Editing an antibody against ribosomal protein bL21

The surface this antibody covers on bL21, a protein of the bacterial large ribosomal subunit, consists mainly of beta strands and a long loop. The strands offer exposed backbone and hydrophobic side chains among charged ones, while the loop is rich in lysine.

Target sequence: MYAVVETGGKQYRVQEGDVIQVEKLAVNEGEVVSLDVIALGKDGKVFVGEELANVKVNAKVVSHGKGKKVIVFKYKPKKDYRRKQGHRQPYTELVIETVEG

Starting antibody variable domains: VH: QVQLQQSGPRLVRPSQTLSLTCAISGDFIDLASTASSWIRQSPSRGLEWLGRTSANGEFTNDYAVSVKSRITVNPDTSRNQFTLQLNSVTPEDTALYYCARAKLFYKGNVREKSFYWGQGTLVTVSS VL: QSALTQPASVSGSPGQSITISCTGTSSNIGDNDDVNWYQQHPDKAPKVLLYEVSKRPSGVSSRFSGSKSGNTASLTISGLQAEDQADYHCSSETDDDETVFGGGTKLTVL

Backbone model:
Amino acid sequence: MYAVVETGGKQYRVQEGDVIQVEKLAVNEGEVVSLDVIALGKDGKVFVGEELANVKVNAKVVSHGKGKKVIVFKYKPKKDYRRKQGHRQPYTELVIETVEG
Amino acid sequence: QVQLQQSGPRLVRPSQTLSLTCAISGDFIDLASTASSWIRQSPSRGLEWLGRTSANGEFTNDYAVSVKSRITVNPDTSRNQFTLQLNSVTPEDTALYYCARAKLFYKGNVREKSFYWGQGTLVTVSS
Amino acid sequence: QSALTQPASVSGSPGQSITISCTGTSSNIGDNDDVNWYQQHPDKAPKVLLYEVSKRPSGVSSRFSGSKSGNTASLTISGLQAEDQADYHCSSETDDDETVFGGGTKLTVL
């Protein structure tokens, strides 16, 4: 079972236990947030729209940061060293705790 | 359980394009917190990372400088696979090619990685 | 020319500890904690022994340990066993988001 969630203008396919780095959220470390769900995959079927009424995805805020991401999914600065500082985006690292549907 | 199954030609002629496919089962190519790479091995150069596609809301590609002008790594969400395309090959591209995948996840409060490798494909570039 | 320098070979007797070095630069091992170690038996794909310098994936023996200091990472194998005879590789991420490998080390168990 997986969900597709949307935050910061991007969509993420996630399962329980997954880590995502998203546009910074105004939420403290250790707090749980609900993510907006745009699809659920379950038992070989995909559910969308009104079918998502009882679907919930909860994530815990692990940390907030700037610059180089720890996992293989980096925001890559465009070109040279001088632009690295200007292109480092604030981000929030989330762990997906539950996918309910 | 996650498995990587490679396919593609074993013989390619110089100047042509080498295309290899890595099919993923038990996982999704676009699953957040994952990276999918191509790595080759030869007696003269050892292990050599060629490139990767990483998923975190979108795909981001990174390529080795040595092949950057000739390489494309393409994720394909509909077929749940990723491909290597290496243009204008020479005999120096003869190698054993591997696909590999890494997943980052939390198990409780512990941050872990899992790693998966394809079986390898020996590709010969020769007239 | 490998970006990371490893000894070409090392040897040890059963029960001993051995250490394999992997030396790079500040732009790879020095600045990056994404340093991996791989074991490769003949005709097999590499297997990740350690990631992020010292972390073991599930199923890897605690006989394998890792560290880094400055631009040098180290793999230590304690309680050497016959099945440890293999090639060992290191890798590091770089500041330019590449992955670079060492030249490999052949471990012989005497």
């Amino acid at each position: 079972m997986y969900a597709v969630v949307e935050t910061g203008g991007k969509q993420y396919r996630v399962q329980e236990g997954d880590v995502i780095q998203v546009e910074k959220l105004a939420v403290n470390e250790g707090e749980v947030v609900s993510l907006d769900v745009i699809a659920l995959g379950k038992d070989g079927k995909v559910f969308v729209g009104e079918e998502l009424a009882n679907v919930k995805v909860n994530a815990k805020v692990v940390s907030h940061g700037k610059g180089k991401k720890v996992i293989v999914f980096k925001y890559k600065p465009k070109k040279d060293y001088r632009r690295k500082q200007g292109h480092r985006q604030p981000y929030t690292e989330l762990v997906i705790e539950t996918v309910e549907g | 359980q996650v498995q990587l199954q490679q396919s593609g030609p074993r013989l390619v002629r110089p100047s042509q394009t080498l295309s290899l496919t890595c099919a993923i089962s038990g996982d999704f190519i676009d699953l957040a917190s994952t990276a999918s790479s191509w790595i080759r091995q030869s007696p003269s150069r050892g292990l050599e990372w060629l490139g990767r596609t990483s998923a975190n809301g979108e795909f981001t590609n990174d390529y080795a400088v040595s092949v950057k002008s000739r390489i494309t790594v393409n994720p394909d969400t509909s077929r749940n696979q990723f491909t290597l395309q290496l243009n204008s090959v020479t005999p120096e591209d003869t190698a054993l090619y591997y696909c590999a995948r890494a997943k980052l996840f939390y198990k409780g409060n512990v941050r872990e990685k899992s790693f998966y490798w394809g079986q390898g494909t020996l590709v010969t570039v020769s007239s | 020319q490998s970006a990371l320098t490893q000894p070409a070979s090392v040897s040890g007797s059963p029960g001993q500890s051995i250490t394999i070095s992997c030396t790079g630069t500040s732009s790879n091992i020095g600045d990056n904690d994404d340093v991996n170690w791989y074991q490769q038996h003949p005709d097999k794909a590499p297997k990740v022994l350690l990631y992020e310098v010292s972390k073991r994936p599930s199923g890897v023996s605690s006989r394998f340990s890792g560290s880094k200091s400055g631009n040098t990472a180290s793999l230590t194998i304690s309680g050497l066993q016959a099945e440890d005879q293999a090639d060992y590789h290191c890798s590091s991420e770089t500041d330019d988001d590449e992955t670079v490998f060492g030249g490999g080390t052949k471990l012989t168990v005497l």

Numbering runs sequentially along each chain, without an antibody numbering scheme. At the start, the heavy-chain binding loops CDR-H1, CDR-H2 and CDR-H3 meet the strands around target R13, V19 and Q21, and light-chain CDR-L3 reaches target K74 in the long loop. All structures and binding changes here are computed by a model's assessment of each interface, not measured. Each variant is made from, and compared with, the best design so far, called the reference.

1. Q: Heavy-chain N56 in CDR-H2 hydrogen-bonds to the backbone of target Q21. What happens when N56D turns its amide into a carboxylate? A: Predicted binding is far weaker, and the starting design remains the reference. The variant cannot be placed reliably on the target, so its contacts are unknown. One possible reason is that aspartate, though similar in shape, cannot donate a hydrogen bond as asparagine does.

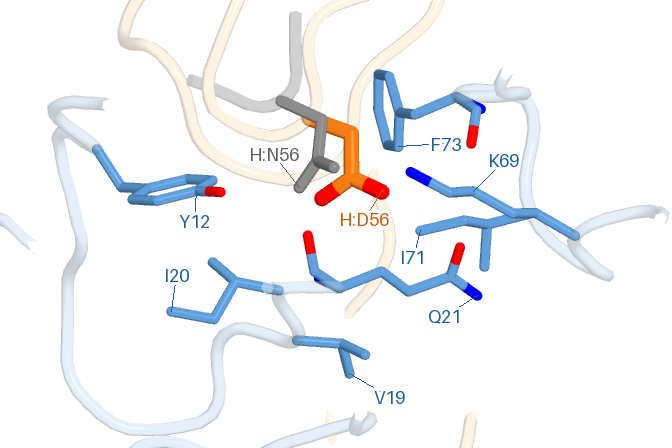
Heavy-chain N56D, laid onto the earlier pose near target I20, Q21 and K69, with the old side chain gray, the new one orange and target residues blue. Only one of the repeated predictions is pictured each time, with dashes for its possible hydrogen bonds; some don't hold up in repeat predictions, and the text doesn't count them.

2. Q: Heavy-chain E112 in CDR-H3 has no consistent contact with the target. What does the hydrophobic replacement E112L do? A: The variant is a better predicted binder and becomes the reference. Leucine has no consistent target partner either, but heavy-chain N56 now also rests against target Q21. Removing the charge may help the loops settle, although the contacts do not establish a cause.

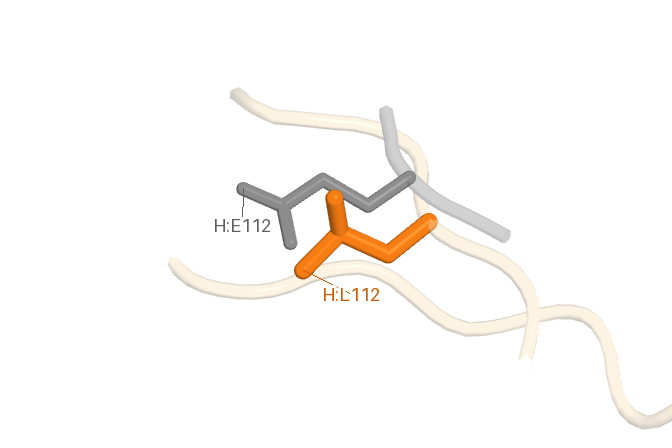
Heavy-chain E112L, with no target residue near enough to draw.

3. Q: Heavy-chain L31 in CDR-H1 lies against target R13, V14 and Q15. How does the aromatic edit L31F fare? A: Predicted binding is stronger, and L31F joins E112L in the reference. Phenylalanine keeps those neighbours and also reaches target Y2. The broader ring probably covers this patch more fully, outweighing the loss of a hydrogen bond from heavy-chain R111 to the backbone of target V72.

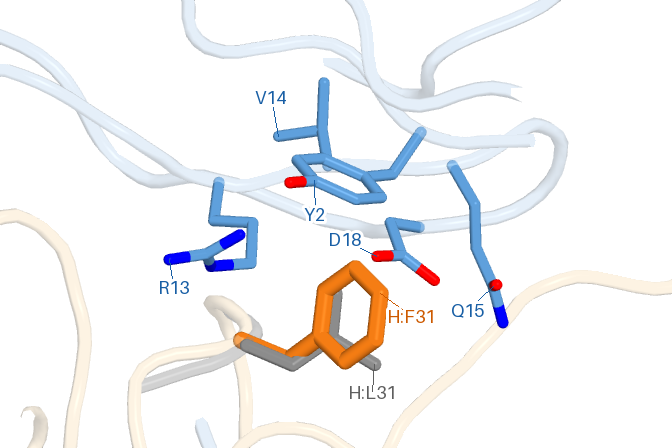
Heavy-chain L31F among target Y2, R13, V14, Q15 and D18.

4. Q: Light-chain D31 in CDR-L1 makes no lasting target contact. What follows when D31E lengthens it by a methylene group? A: Predicted binding is about the same, so the edit is not kept. Glutamate also finds no partner, and the same charge held away from the target presumably changes little.

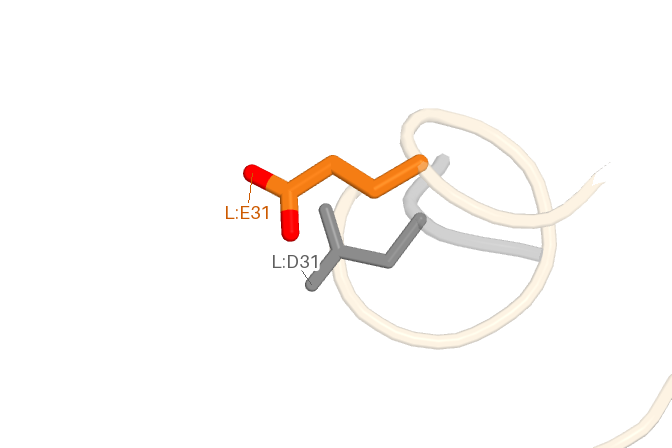
Light-chain D31E, with the old binder laid onto the new pose and no target residue in drawing range.

5. Q: Heavy-chain F31 now covers target Y2, R13, V14 and Q15. What comes of making it polar with F31Q? A: This is a poorer predicted binder, and phenylalanine stays. Glutamine still touches target R13 and Q15 and hydrogen-bonds to D18 and the R13 backbone, but it gives up Y2 and V14. Elsewhere, heavy-chain Y106 meets target V62 and heavy-chain R111 pairs with target E93. Since phenylalanine outdoes both leucine and glutamine, broad nonpolar coverage seems to matter more here than added hydrogen bonds.

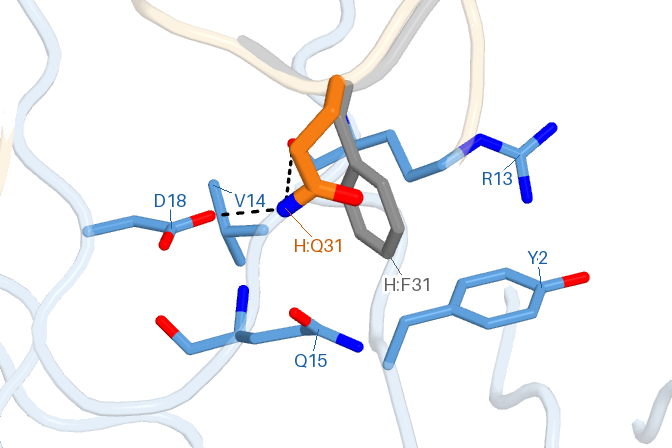
Heavy-chain F31Q beside target Y2, R13, V14, Q15 and D18.

6. Q: Light-chain D34 in CDR-L1 sits against target K74. What is the effect of trading acid for ring in D34Y? A: Predicted binding hardly moves, and the reference stands. Tyrosine loses that contact and only grazes target K76, while heavy-chain R111 gains a salt bridge to target E93. These changes may offset each other, or each may matter little.

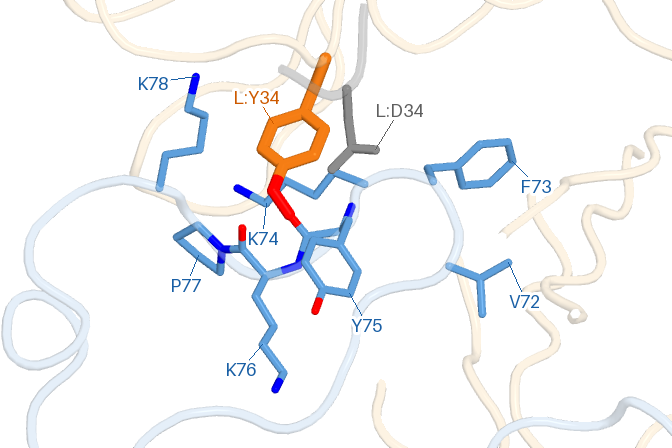
Light-chain D34Y alongside the target stretch from V72 to K78.

7. Q: Light-chain N32 in CDR-L1 just brushes target K74. How does the longer amide of N32Q compare? A: The variant is neither a better nor a poorer predicted binder, and it is set aside. Glutamine holds no regular contact with the target, which suggests that the original light touch contributes little.

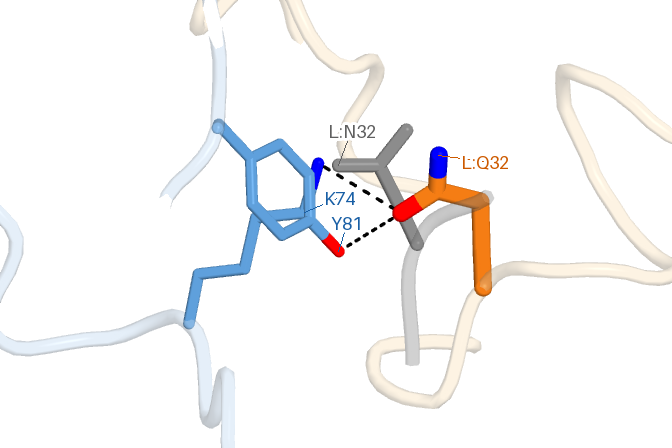
Light-chain N32Q with target K74 and Y81.

8. Q: Heavy-chain G57 in CDR-H2 skims target K10, Q11 and Y12. What happens when G57V gives it a branched side chain? A: Predicted binding is much weaker, so glycine is retained. Valine presses against target K10 and Y12, and the salt bridge between heavy-chain E58 and target K10 disappears. New hydrogen bonds, from heavy-chain N109 to target K60 and from heavy-chain K113 to the target V72 backbone, do not compensate. Valine may crowd the lysine or strain a loop shape that glycine adopts easily.

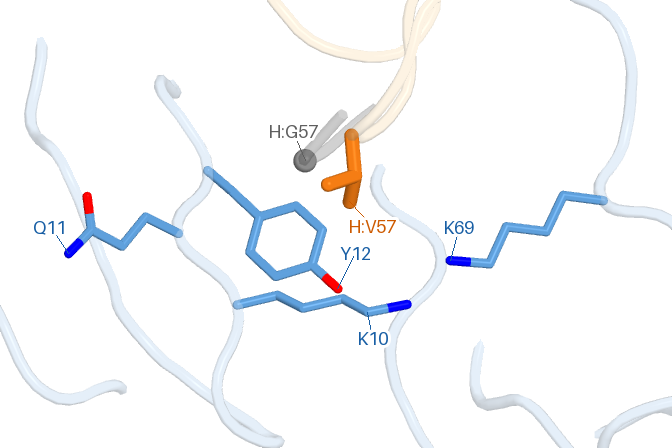
Heavy-chain G57V near target K10, Q11, Y12 and K69.

9. Q: Heavy-chain S36 in CDR-H1 has no regular target partner. What does the much larger side chain of S36Y bring? A: It gives a better predicted binder, which becomes the reference. Tyrosine makes no consistent target contact either, so the contacts leave the gain unexplained. The ring might support the binding loops from within the antibody.

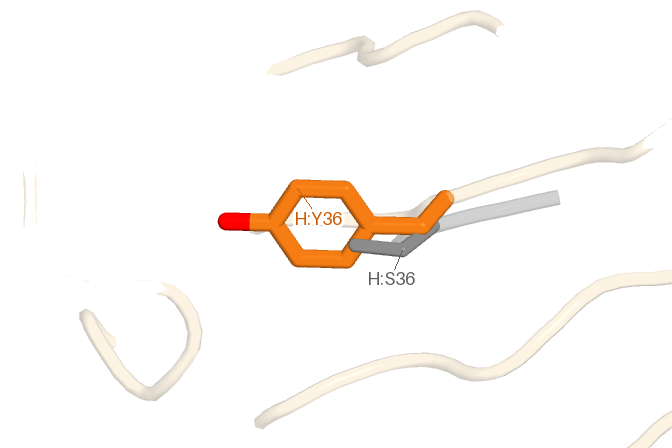
Heavy-chain S36Y, with no target residue close enough to show.

10. Q: Heavy-chain E58 in CDR-H2 forms a salt bridge with target K10. How does a large aromatic group, E58W, do in its place? A: The variant is a far poorer predicted binder and is dropped. Tryptophan lies against target I20 and Q21, the salt bridge is gone, and heavy-chain S33 and L104 both lose their packing against target V19. The likely cost is both the missing charge pair and a disturbed fit along the strand.

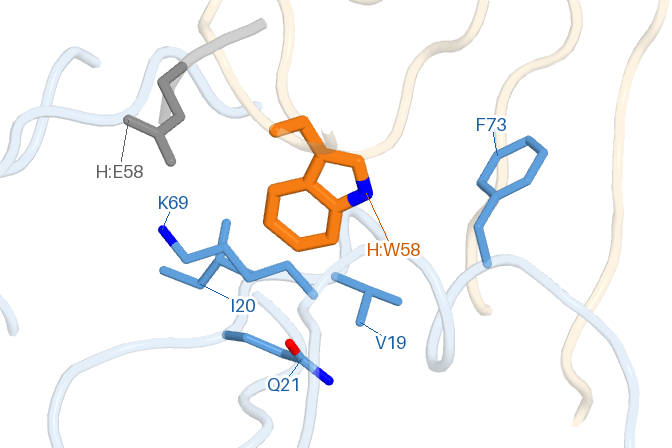
Heavy-chain E58W near target V19, I20 and Q21, with the old binder laid onto the new pose.

11. Q: Light-chain D95 in CDR-L3 makes glancing contact with target R82. What follows when D95G removes the side chain? A: Predicted binding becomes far weaker, and aspartate stays. Glycine has no stable target contact, and the antibody sits differently on the target. So faint a contact hardly explains the loss; glycine may instead make CDR-L3 too flexible.

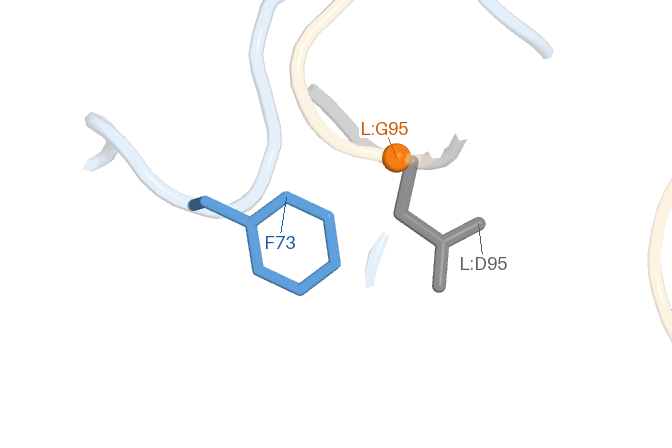
Light-chain D95G and target F73, with the old binder laid onto the new pose.

12. Q: Heavy-chain F28 in CDR-H1 rests on target Y2 and R13. What does F28G do? A: The result is a much poorer predicted binder, leaving the reference as it is. Glycine holds neither partner, and the binding pose moves. Heavy-chain D30 also loses its packing and salt bridge with target R13, and heavy-chain F31 loses target Y2. The ring appears to position its neighbours as well as make contacts of its own.

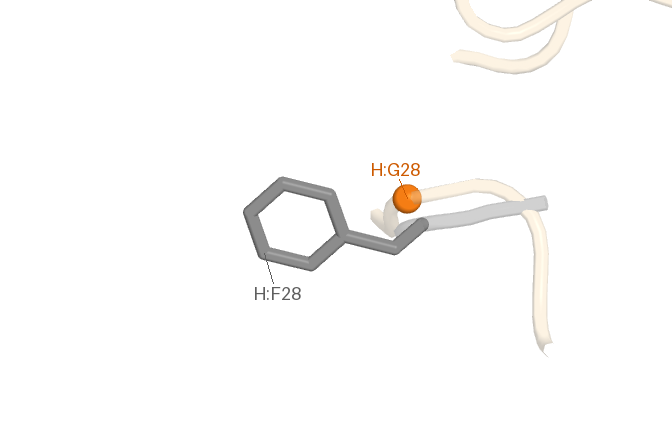
Heavy-chain F28G, with the old binder laid onto the new pose and no target residue near enough to draw.

13. Q: In the reference, heavy-chain N56 both lies against target Q21 and hydrogen-bonds to its backbone. How does the smaller, still polar N56S compare? A: Predicted binding is much weaker, and the edit is discarded. Serine keeps the hydrogen bond, and its own backbone bonds to target K69, but the packing against Q21 is lost. Taken with N56D, this suggests that the site needs both the reach and the neutral amide of asparagine.

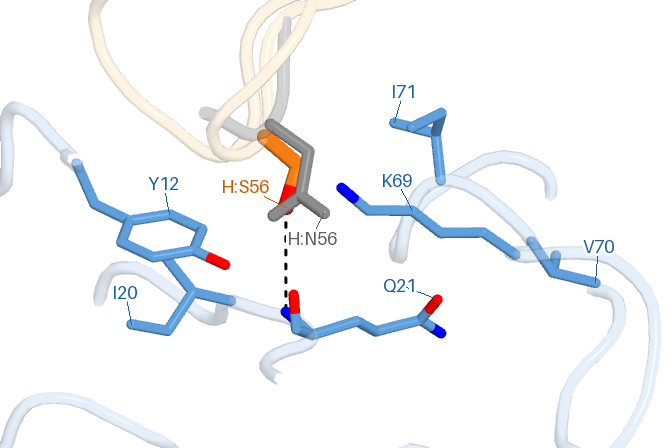
Heavy-chain N56S among target Y12, I20, Q21 and K69.

14. Q: Heavy-chain S33 in CDR-H1 touches target V19 and hydrogen-bonds to its backbone. What happens when S33N swaps hydroxyl for amide? A: Predicted binding is weaker, so serine remains. Asparagine preserves both interactions, and heavy-chain A32, R52 and R111 gain contacts with target I20, F73 and Y75, respectively. These contacts do not explain the decline, though a larger residue may fit less comfortably so close to the strand.

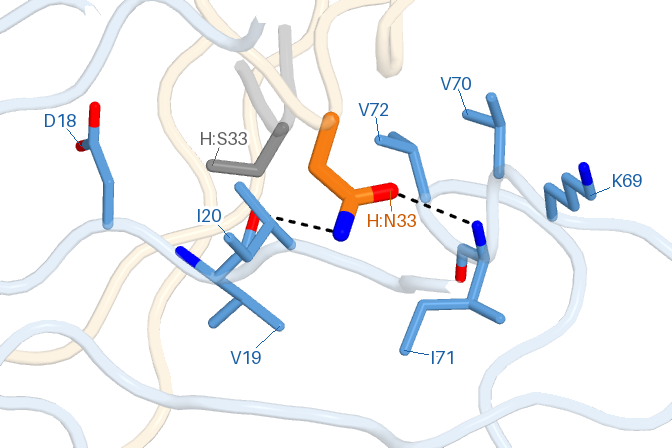
Heavy-chain S33N with target D18, V19, I20 and V72.

15. Q: Heavy-chain K103 in CDR-H3 makes a salt bridge with target D18. What is the effect of K103R, which keeps the positive charge? A: The variant is a poorer predicted binder and is not carried forward. Arginine forms the same bridge, but the antibody shifts on the target. Its broad guanidinium group may require a geometry that suits the rest of the interface less well.

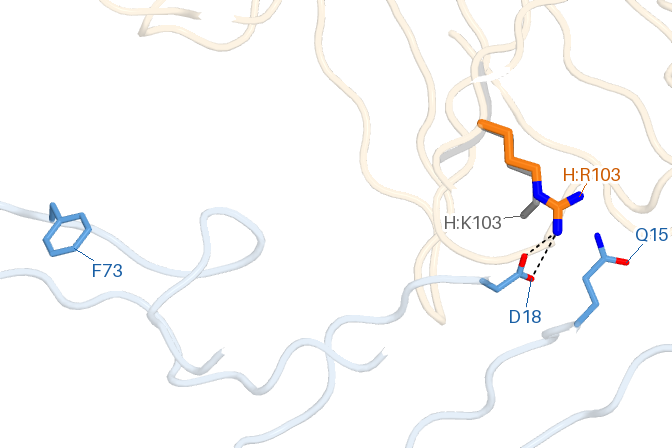
Heavy-chain K103R beside target Q15, D18 and F73.

16. Q: Heavy-chain F28 meets target Y2 and R13 with an aromatic ring. How does a branched hydrophobic side chain, F28I, serve there? A: Predicted binding is far weaker, and phenylalanine is kept. Isoleucine touches the same residues, yet the pose changes. With glycine also faring badly, the site probably depends on a large flat ring, a shape well suited to lying against tyrosine and arginine.

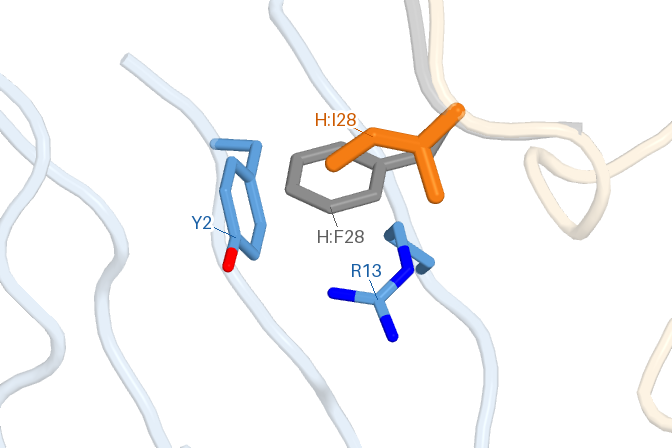
Heavy-chain F28I with target Y2 and R13.

17. Q: Light-chain D33 in CDR-L1 lightly touches target Y75. What does the extra reach of D33E do? A: Predicted binding is essentially unchanged, and so the reference holds. Glutamate makes fuller contact with target Y75, and light-chain D97 gains a salt bridge to target K76. Such contacts on an exposed loop may gain little over contact with water.

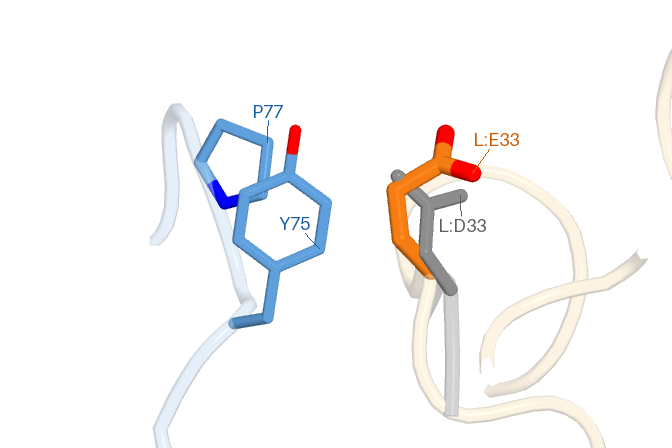
Light-chain D33E near target Y75 and P77.

18. Q: Light-chain D95 only grazes target R82. What happens when D95W replaces it with a bulky, uncharged ring system? A: Predicted binding stays roughly level, and the edit is not adopted. Tryptophan lies against target D80 in an altered pose. Heavy-chain N109 gains a hydrogen bond to target K60, while light-chain D97 loses its salt bridge to target K74. Since tryptophan is tolerated and glycine is not, backbone restraint may matter more here than negative charge.

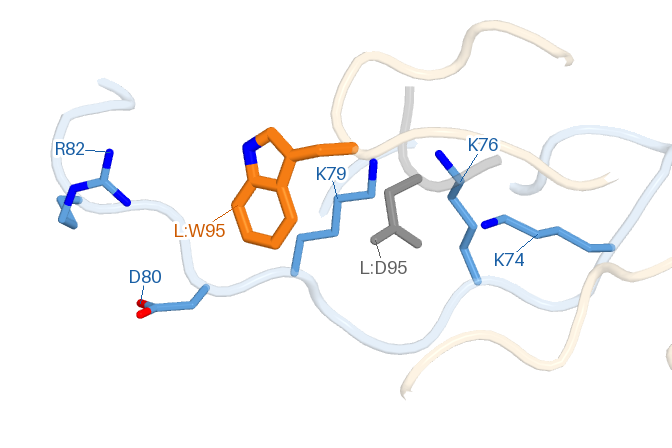
Light-chain D95W among target K74, K76, K79, D80 and R82.

The best design overall is variant 9, which carries heavy-chain L31F, S36Y and E112L with the original light chain. It is a far better predicted binder than the starting design, and its interface is modelled with confidence.

Final sequences: VH: QVQLQQSGPRLVRPSQTLSLTCAISGDFIDFASTAYSWIRQSPSRGLEWLGRTSANGEFTNDYAVSVKSRITVNPDTSRNQFTLQLNSVTPEDTALYYCARAKLFYKGNVRLKSFYWGQGTLVTVSS VL: QSALTQPASVSGSPGQSITISCTGTSSNIGDNDDVNWYQQHPDKAPKVLLYEVSKRPSGVSSRFSGSKSGNTASLTISGLQAEDQADYHCSSETDDDETVFGGGTKLTVL

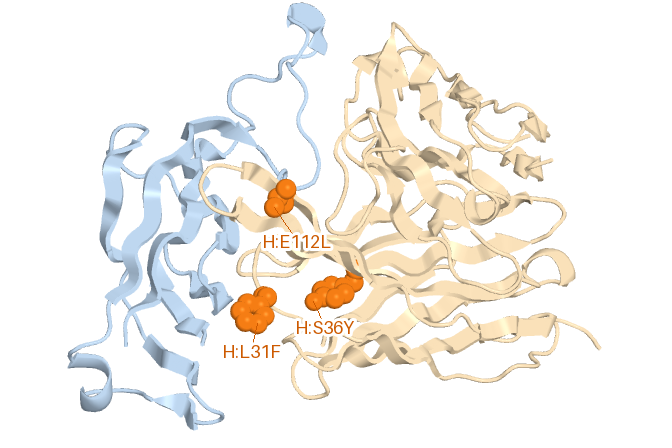
The whole final complex, with the target pale blue, the binder pale orange and the side chains that differ from the start as orange spheres.

On this target, the predictions favor aromatic rings at heavy-chain 28 and 31, covering the patch around target Y2 and R13. Along the neighbouring strand, they favor a small serine at heavy-chain 33 and a neutral asparagine at heavy-chain 56, bonded to the backbones of target V19 and Q21. They also prefer glycine at heavy-chain 57, glutamate at heavy-chain 58 opposite target K10, and lysine at heavy-chain 103 opposite target D18. Away from direct contact, heavy-chain Y36 and L112 improve predicted binding for reasons that remain uncertain.

Other parts of the modelled interface are untested by edits. Heavy-chain D30 pairs with target R13, heavy-chain A32 and Y106 make backbone hydrogen bonds to target R13 and G17, and heavy-chain L104 and Y106 cover target V19. On the long loop, heavy-chain A35 and A102 meet target F73, light-chain E93 lies against target K74, and light-chain D97 pairs with target K69 and K74.

The predictions argue against removing the CDR-H1 phenylalanine rings, adding bulk at heavy-chain 33, 57 or 58, or placing glycine at light-chain 95. Even conservative swaps at heavy-chain 56 and 103 weaken predicted binding, whereas the edits tried at light-chain 31 to 34 make little difference. Overall, the predictions favor side chains that preserve the heavy chain's fit along the target strands over ones that merely add contacts.